The starting design is an 84-residue minibinder that lays two helices across a patch of strands and loops on its target, a capsular polysaccharide assembling protein CapF C-terminal domain-containing protein from Candidatus Magasanikbacteria. Every structure and binding effect described here is predicted by computation rather than measured.

The target sequence, possibly one domain of the protein, is: MSQRIHGQGQFIDIFDFKPDKSKPGRTLETAKIGDVYMSRLVIDPGITTGNYFHKKTRKMFYAGGGEILAAFEHVKTKQRKEMKLEYAKQAIHVPPHVAIATKNIGYNQAILIFFSDRPIRDEEDTFPYHVL

The starting binder sequence is: MTEIERELASLIEEYTSVADQVDEIMEELERQMDAIDDEDSEEYKDLKANYKFMKKVRKVLSGYIDSTAAELRRQRRARRRAAQ

Co-folded model of the target and the binder:
């Protein structure tokens, strides 16, 4: 039997992004795409988002638009890096135990694209950690 | 070239740039794994899990590149037919 909709007639998979506007100044949308989750994060000017790390979740992300300052700190070694992201110029792998925060330092909305092996809003694997 | 064609070409460039960088990340992970003798160690297992995750991301990006390129070709063909 096919996975969801139709017996022999199903030939496509449809993935709906699930929006989350629970935090002011940003919108997060997540969908499962094949074997990974894809998330789109829209950040209003001046807003800092993130300030968390995961113990199990692996992420990769890049800037889809706007001017973004990213900061990282490894929660165990305390190694730290800050960098300005340029549109599609950096793909950044964020393994477990690396905390991240991102700030929109521009005057327009900014966009981050995430891929992850778990939903990045998974509260059971999201731990607050101050970076910015 | 139409606005849609410009946007599709821009997306192909975006996905390709990111995919190239994912390839560099995967190469570095392989180098780090090669430096570890004990493949049963937790350090090696973590690196391999990171590598497998990045490989899955790379596969999605390849799919996006292929699909976007196919749509760009359809748009160019439609524009040429309309100009005849």
């Amino acid at each position: 039997m096919s996975q969801r909709i139709h017996g022999q007639g199903q030939f496509i998979d449809i993935f709906d992004f699930k929006p989350d506007k629970s935090k002011p100044g940003r919108t997060l949308e997540t969908a499962k795409i094949g074997d990974v989750y894809m998330s789109r994060l829209v950040i209003d000017p001046g807003i800092t988002t993130g300030n968390y790390f995961h113990k199990k979740t692996r992420k990769m992300f890049y800037a889809g638009g706007g001017e973004i300052l990213a900061a990282f700190e490894h929660v165990k070694t305390k190694q730290r890096k800050e960098m300005k992201l340029e549109y599609a110029k950096q793909a950044i792998h964020v393994p477990p135990h690396v905390a991240i925060a991102t700030k929109n330092i521009g005057y327009n909305q900014a966009i981050l694209i995430f891929f992850s092996d778990r939903p990045i809003r998974d509260e059971e694997d999201t731990f607050p950690y101050h970076v910015l | 070239m139409t606005e849609i064609e410009r946007e599709l070409a821009s997306l192909i460039e975006e996905y390709t740039s990111v995919a190239d960088q994912v390839d560099e990340i995967m190469e570095e992970l392989e180098r780090q794994m090669d430096a570890i003798d004990d493949e049963d160690s937790e350090e090696y297992k973590d690196l391999k899990a990171n590598y497998k995750f990045m490989k899955k991301v790379r596969k999605v990006l390849s799919g996006y590149i292929d699909s976007t390129a196919a749509e760009l070709r359809r748009q160019r063909r439609a524009r040429r037919r309309a100009a005849q």

The binder's first helix runs along the target loop from Tyr87 to Ala91 and also reaches the target's Tyr62 and His93. Its second helix covers a largely hydrophobic strand surface that includes the target's Val36, Met38, Met60 and Phe115, with the target's Arg58 at one edge. Each round makes one mutation in the baseline, the best design so far, which at first is the starting design.

What does Gln21Leu, in the binder's first helix, do? It is predicted to weaken binding. Glutamine hydrogen-bonds to the target's backbone from Ala88 to Ala91. Leucine still rests against Gln90 and Ala91, but its hydrocarbon side chain cannot make those bonds, which probably explains the loss. The binder's Ser17 and Val18 also lose their hold on the target's Ala88.

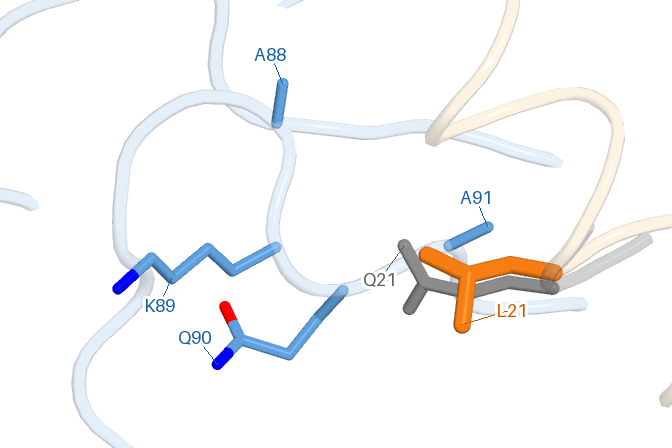
Gln21Leu is shown beside target residues Ala88 to Ala91, with the old side chain gray, the new one orange and the target's residues blue. Dashes in these pictures mark polar contacts in a single prediction; only those that persist from model to model count as bonds in the text.

How does Gln21Tyr fare at the same position? This mutation comes out behind in the prediction. Tyrosine lies against the target's Lys89, Gln90 and Ala91, but its hydrogen bonding is confined to the backbone of Lys89. Glutamine's flexible amide can both donate and accept hydrogen bonds, and seems to fit the loop better than a hydroxyl on a rigid ring.

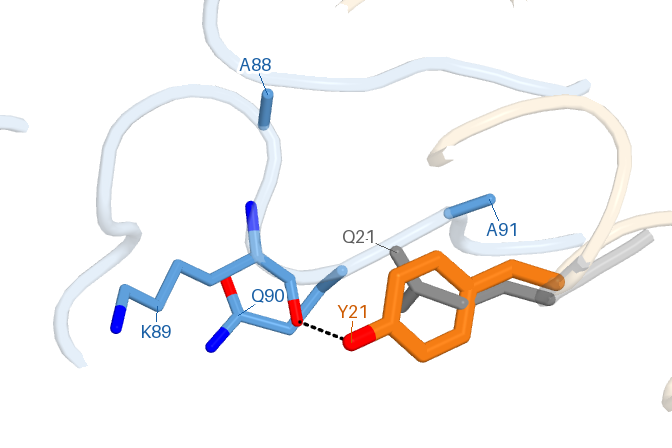
Gln21Tyr is shown with the target loop from Ala88 to Ala91.

What follows from Val57Leu, in the second helix? Binding is predicted to weaken sharply. Valine sits against the target's Phe115, whereas the leucine variant cannot be placed on the target with confidence. There are no reliable new contacts to read, but since both residues are hydrophobic, leucine's greater length and different shape are the likely trouble.

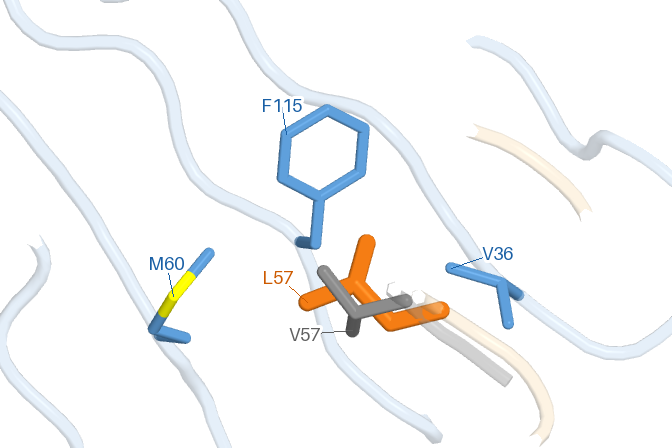
Val57Leu is shown near the target's Val36, Met60 and Phe115.

And if the second helix takes Asn50Arg? The mutation is predicted to destabilize the complex greatly. Asparagine hydrogen-bonds to the target's Arg58, while arginine gives up that bond and lies against His93 and Pro95. A long, positive side chain may be unwelcome so near Arg58. The binder's Ile25 also loses touch with His93, and new contacts, from the binder's Asp46 to Arg58 and its Val57 to Met60, do not compensate.

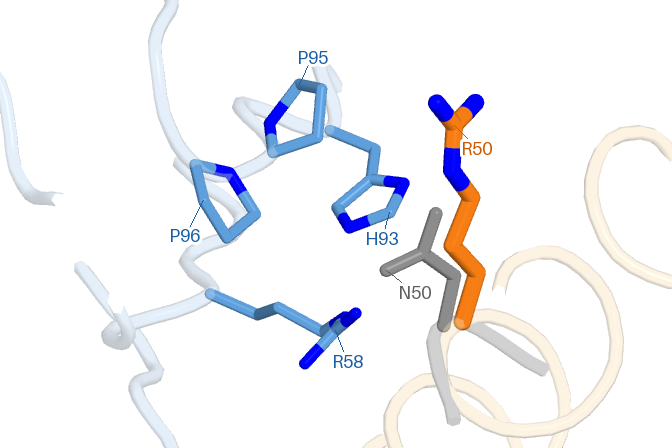
Asn50Arg is shown among the target's Arg58, His93, Pro95 and Pro96.

Where does Lys56Tyr, further along that helix, leave the design? It falls behind the baseline in the prediction. Tyrosine touches the target's Asp35 and Val36, as lysine does, and the binder's Asp46 gains a salt bridge to the target's Arg58, so the contacts do not explain the result. Removing a positive charge near the acidic Asp35 is one possible cause.

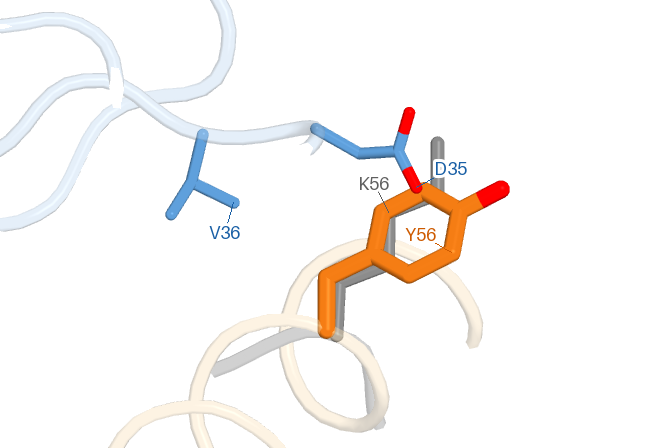
Lys56Tyr is shown beside the target's Asp35 and Val36.

What is the effect of Asn50Ser? It is predicted to strengthen binding, and the design with Ser50 becomes the baseline. Serine keeps the hydrogen bond to the target's Arg58 and forms another to His93, which asparagine only leans on. The binder's Asp46 also engages Arg58 through a salt bridge and a backbone hydrogen bond. That salt bridge appears with Asn50Arg and Lys56Tyr too, so the gain more plausibly comes from a small hydroxyl side chain letting the whole polar network settle.

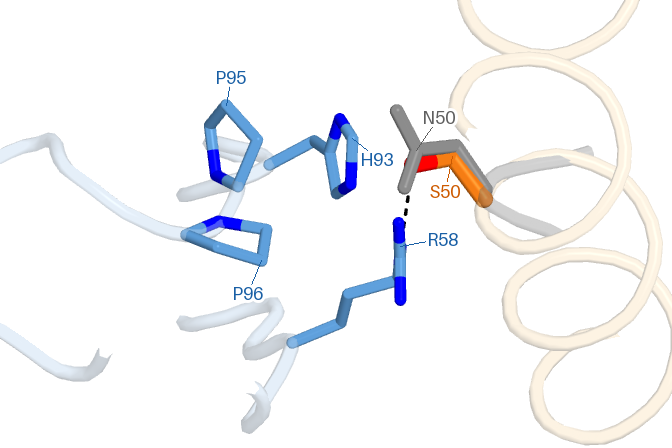
Asn50Ser is shown among the target's Arg58, His93, Pro95 and Pro96.

Back in the first helix, how does Ile25Tyr compare with this baseline? The predicted complex is destabilized. Isoleucine rests on the target's Ala91 and His93, and tyrosine leaves Ala91 while hydrogen-bonding to His93. The binder's Ser50 loses its own bond to His93, and its Gln21 loses the one to the backbone of Gln90. Although the binder's Val57 now reaches the target's Met60, the bulky ring appears to disturb more than it adds.

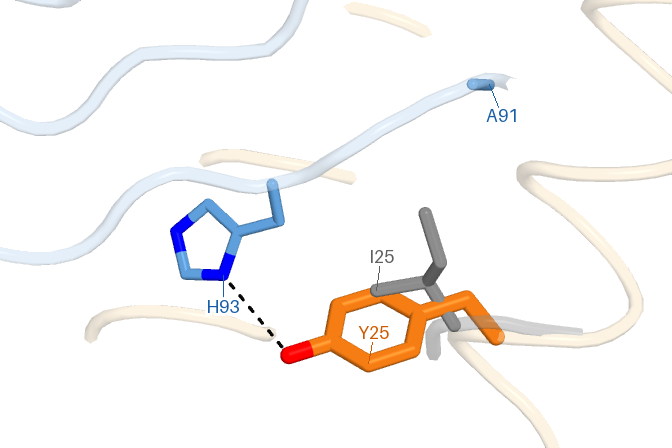
Ile25Tyr is shown with the target's Ala91 and His93.

What comes of Tyr64Phe, in the second helix? It comes out ahead in the prediction, so Phe64 joins Ser50 in the baseline. Tyrosine lies against the target's Met38, and phenylalanine keeps that contact while also reaching Ile33. The two side chains differ only by a hydroxyl, and without it the ring probably nestles more easily against these nonpolar neighbors.

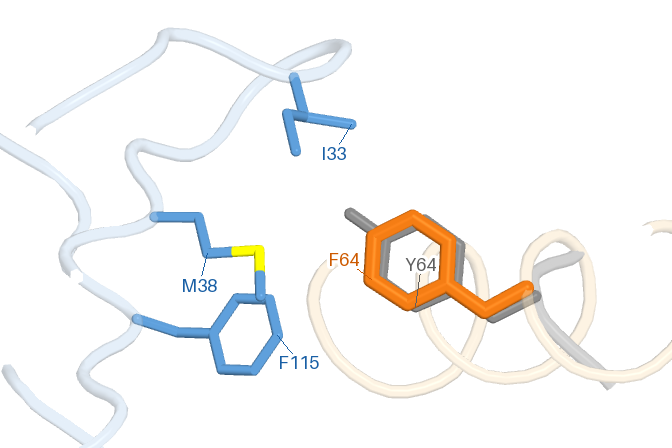
Tyr64Phe is shown near the target's Ile33, Met38 and Phe115.

How does the design respond to Glu71Asn, later in the second helix? Predicted binding is essentially unchanged, and the baseline stays. Neither glutamate nor asparagine makes lasting contact with the target, so the lost negative charge seems to have little bearing on the interface.

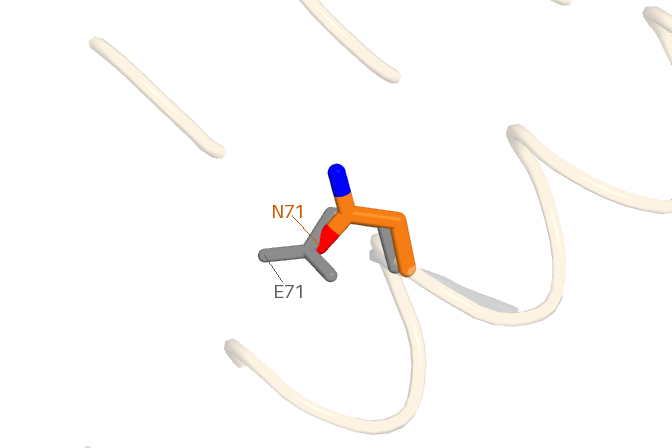
Glu71Asn is shown with no target residue close enough to draw.

What happens with Ser10Pro, early in the first helix? The prediction puts it level with the baseline, which keeps serine. Both residues merely graze the target's Tyr87. Proline often disrupts helices because its backbone cannot donate a hydrogen bond, but no clear cost to predicted binding shows here.

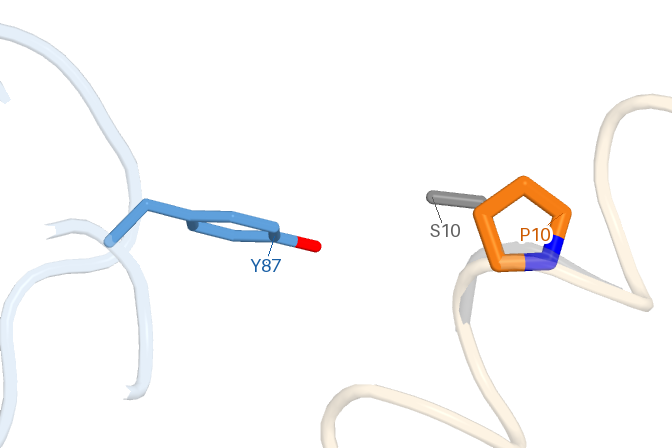
Ser10Pro is shown near the target's Tyr87.

What about Ile25Arg? This mutation is predicted to weaken binding. Arginine hydrogen-bonds to the target's His93 but gives up isoleucine's close fit against Ala91 and His93. The binder's Phe53 also loses contact with His93, and its Gln21 no longer bonds to the backbone of Gln90. Taken with the tyrosine result, this suggests that a compact hydrophobic residue is worth more here than an added hydrogen bond.

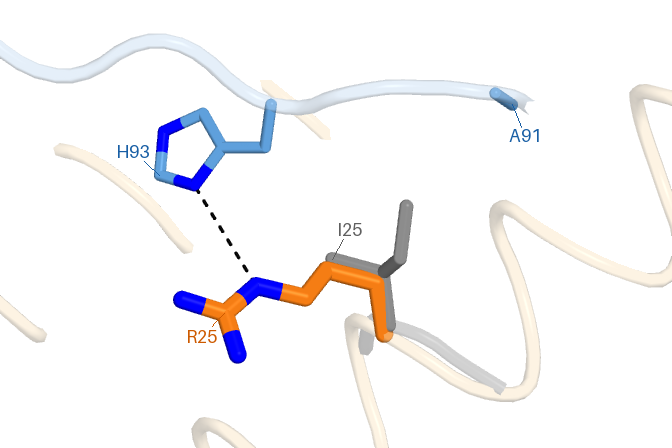
Ile25Arg is shown with the target's Ala91 and His93.

In the second helix, what does Val60Thr do? Predicted stability stays about the same, and valine is retained. Valine touches the target's Ile33 and Phe115, whereas threonine touches Val36, a contact the binder's Phe53 loses. Threonine has nearly the shape of valine, which may be why the contacts can shift without a clear penalty.

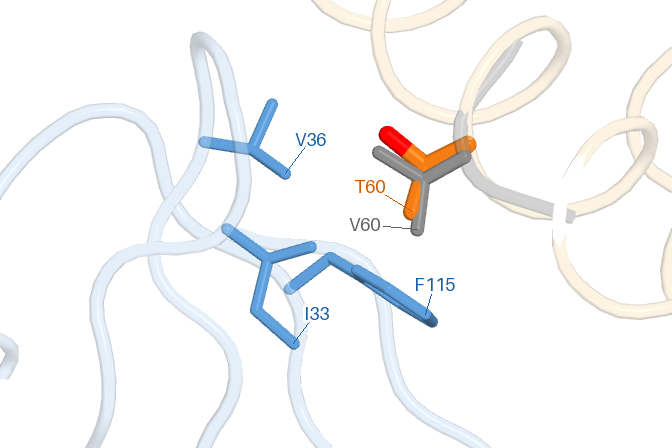
Val60Thr is shown near the target's Ile33, Val36 and Phe115.

How does Ser67Asn, in the same helix, turn out? It neither strengthens nor weakens predicted binding appreciably, so it is not carried forward. Both side chains can form hydrogen bonds, but neither finds a steady partner on the target.

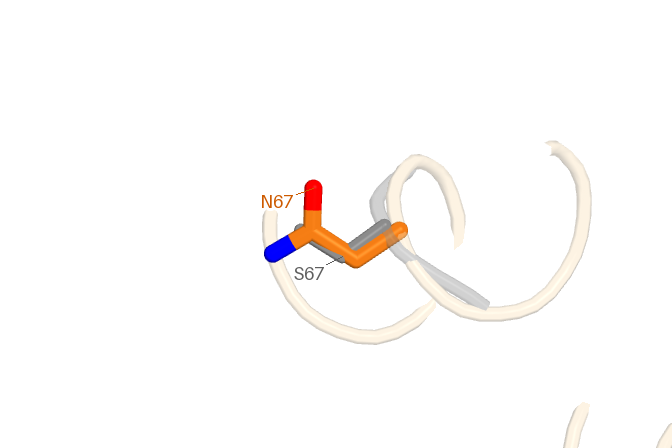
Ser67Asn is shown without any target residue in drawing range.

What results from Ala49Tyr, also in the second helix? The design draws level in the prediction, leaving the baseline as it is. Alanine only brushes the target's Arg58, while tyrosine lies against it, as aromatic rings often do with arginine. Elsewhere, the binder's Glu14 loses contact with the target's Ala88. The new contact may be offset, or may be too peripheral to matter.

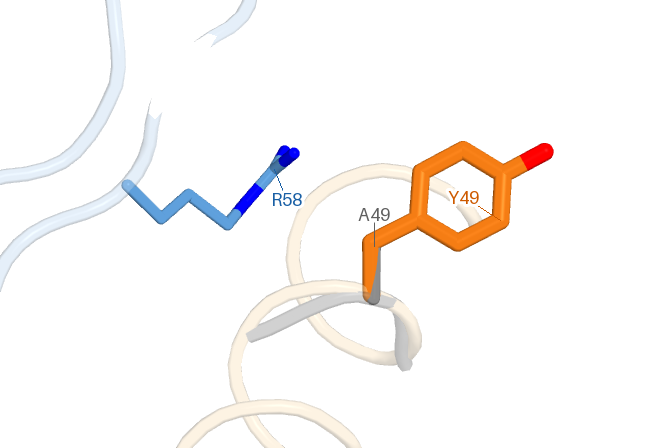
Ala49Tyr is shown beside the target's Arg58.

What is predicted for Val57Trp? The design comes out far behind. Valine's contact with the target's Phe115 gives way to a complex with no dependable modelled arrangement, as happens with leucine. Both replacements are larger than valine, suggesting that this position has little room to spare.

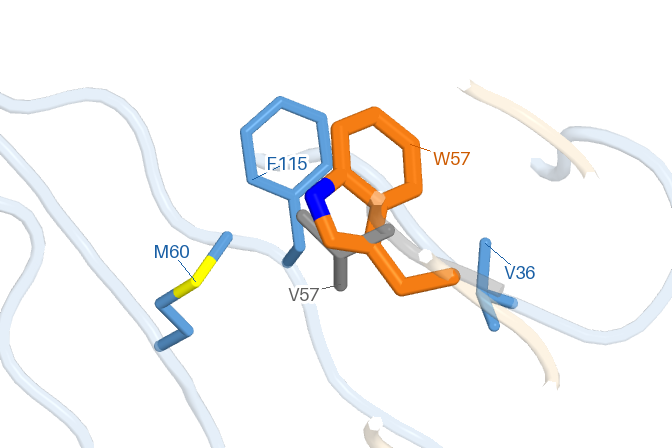
Val57Trp is shown near the target's Val36, Met60 and Phe115.

In the first helix, how does Glu14Leu perform? It is predicted to destabilize the complex. Leucine preserves glutamate's contacts with the target's Tyr62, Tyr87 and Ala88, but cannot hydrogen-bond to the tyrosines. With the packing retained, the loss points to the value of a carboxylate that accepts bonds from their hydroxyls.

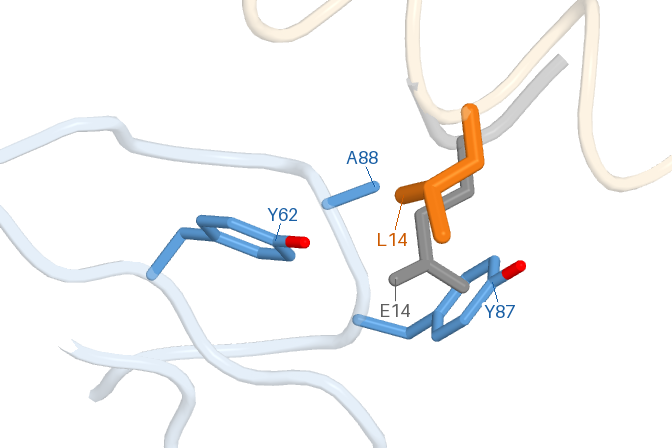
Glu14Leu is shown with the target's Tyr62, Tyr87 and Ala88.

What does Lys55Ser bring to the second helix? The prediction barely moves, and lysine stays. Although its neighbors in the binder, Met54 and Lys56, both touch the target, position 55 has no persistent contact as lysine or serine. Adjacent residues in a helix point in different directions, so this one probably faces away.

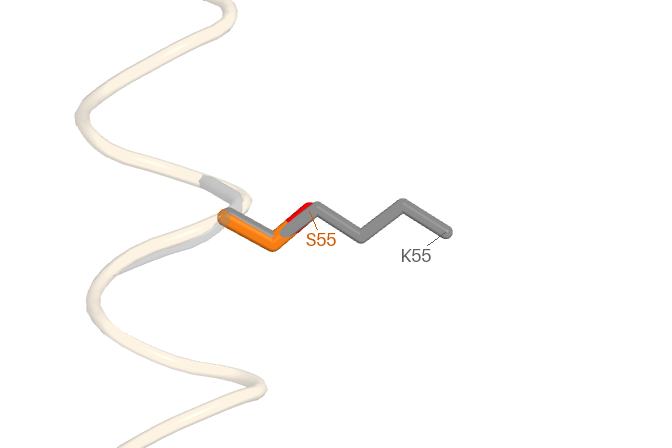
Lys55Ser is shown with no target residue near enough to include.

And Ser10Ala, in the first helix? Predicted binding holds about steady, so the baseline is kept. Alanine, like serine and proline, only skims the target's Tyr87. Its natural preference for helices brings no evident advantage at this edge of the interface.

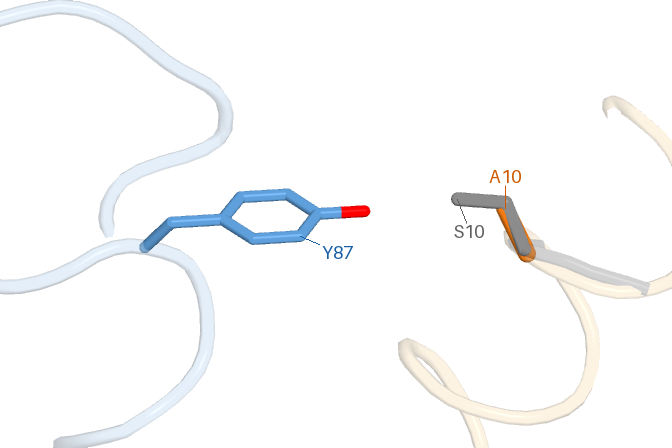
Ser10Ala is shown near the target's Tyr87.

What happens with Glu14Gly? Binding is predicted to weaken. Without a side chain, glycine loses the hydrogen bonds to the target's Tyr62 and Tyr87 and scarcely reaches Tyr87 or Ala88. The binder's Ser10 gains a backbone hydrogen bond to Tyr87, but its Gln21 loses the bond to Gln90. Glycine may also loosen the helix, though the missing bonds to the tyrosines are what it shares with leucine.

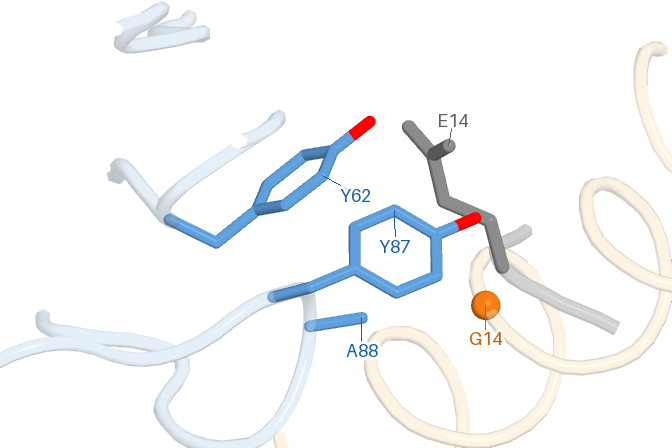
Glu14Gly is shown with the target's Tyr62, Tyr87 and Ala88.

The best design overall carries Asn50Ser and Tyr64Phe. It comes out far ahead of the starting design in the prediction, with a confidently modelled interface.

Its sequence is: MTEIERELASLIEEYTSVADQVDEIMEELERQMDAIDDEDSEEYKDLKASYKFMKKVRKVLSGFIDSTAAELRRQRRARRRAAQ

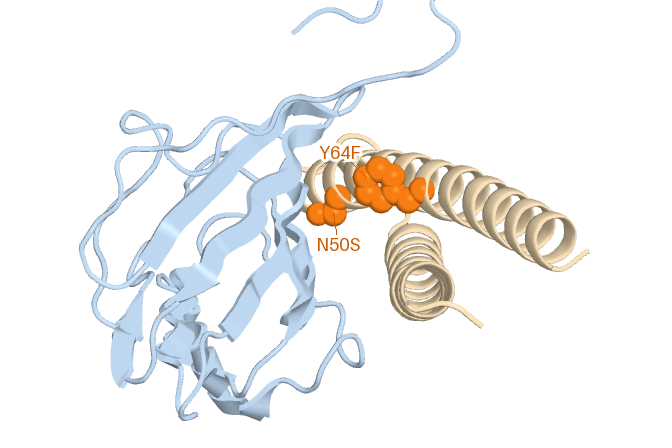
The whole final complex is shown with the target pale blue, the binder pale orange and the side chains that differ from the start as orange spheres.

Along the binder's first helix, the predictions favor polar side chains matched to the target: Glu14 for the hydroxyls of Tyr62 and Tyr87, and Gln21 for the loop backbone. A compact hydrophobic Ile25 suits the target's Ala91 and His93. In the second helix, they favor a small polar Ser50 linking the target's Arg58 and His93, Lys56 beside its Asp35, a small Val57 against its Phe115, and a nonpolar Phe64 against its Ile33 and Met38. The binder's Phe53 makes broad contact, supported by Ser17, Val18, Asp46, Met54 and Leu61, but none of these is tested by mutation.

The predictions argue most strongly against enlarging the binder's Val57 or placing arginine at position 50. They also disfavor giving up the hydrogen bonds at 14 and 21, putting large polar residues at 25, or placing tyrosine at 56. Binder positions 10, 49, 55, 60, 67 and 71 tolerate the replacements tried, with no clear predicted gain.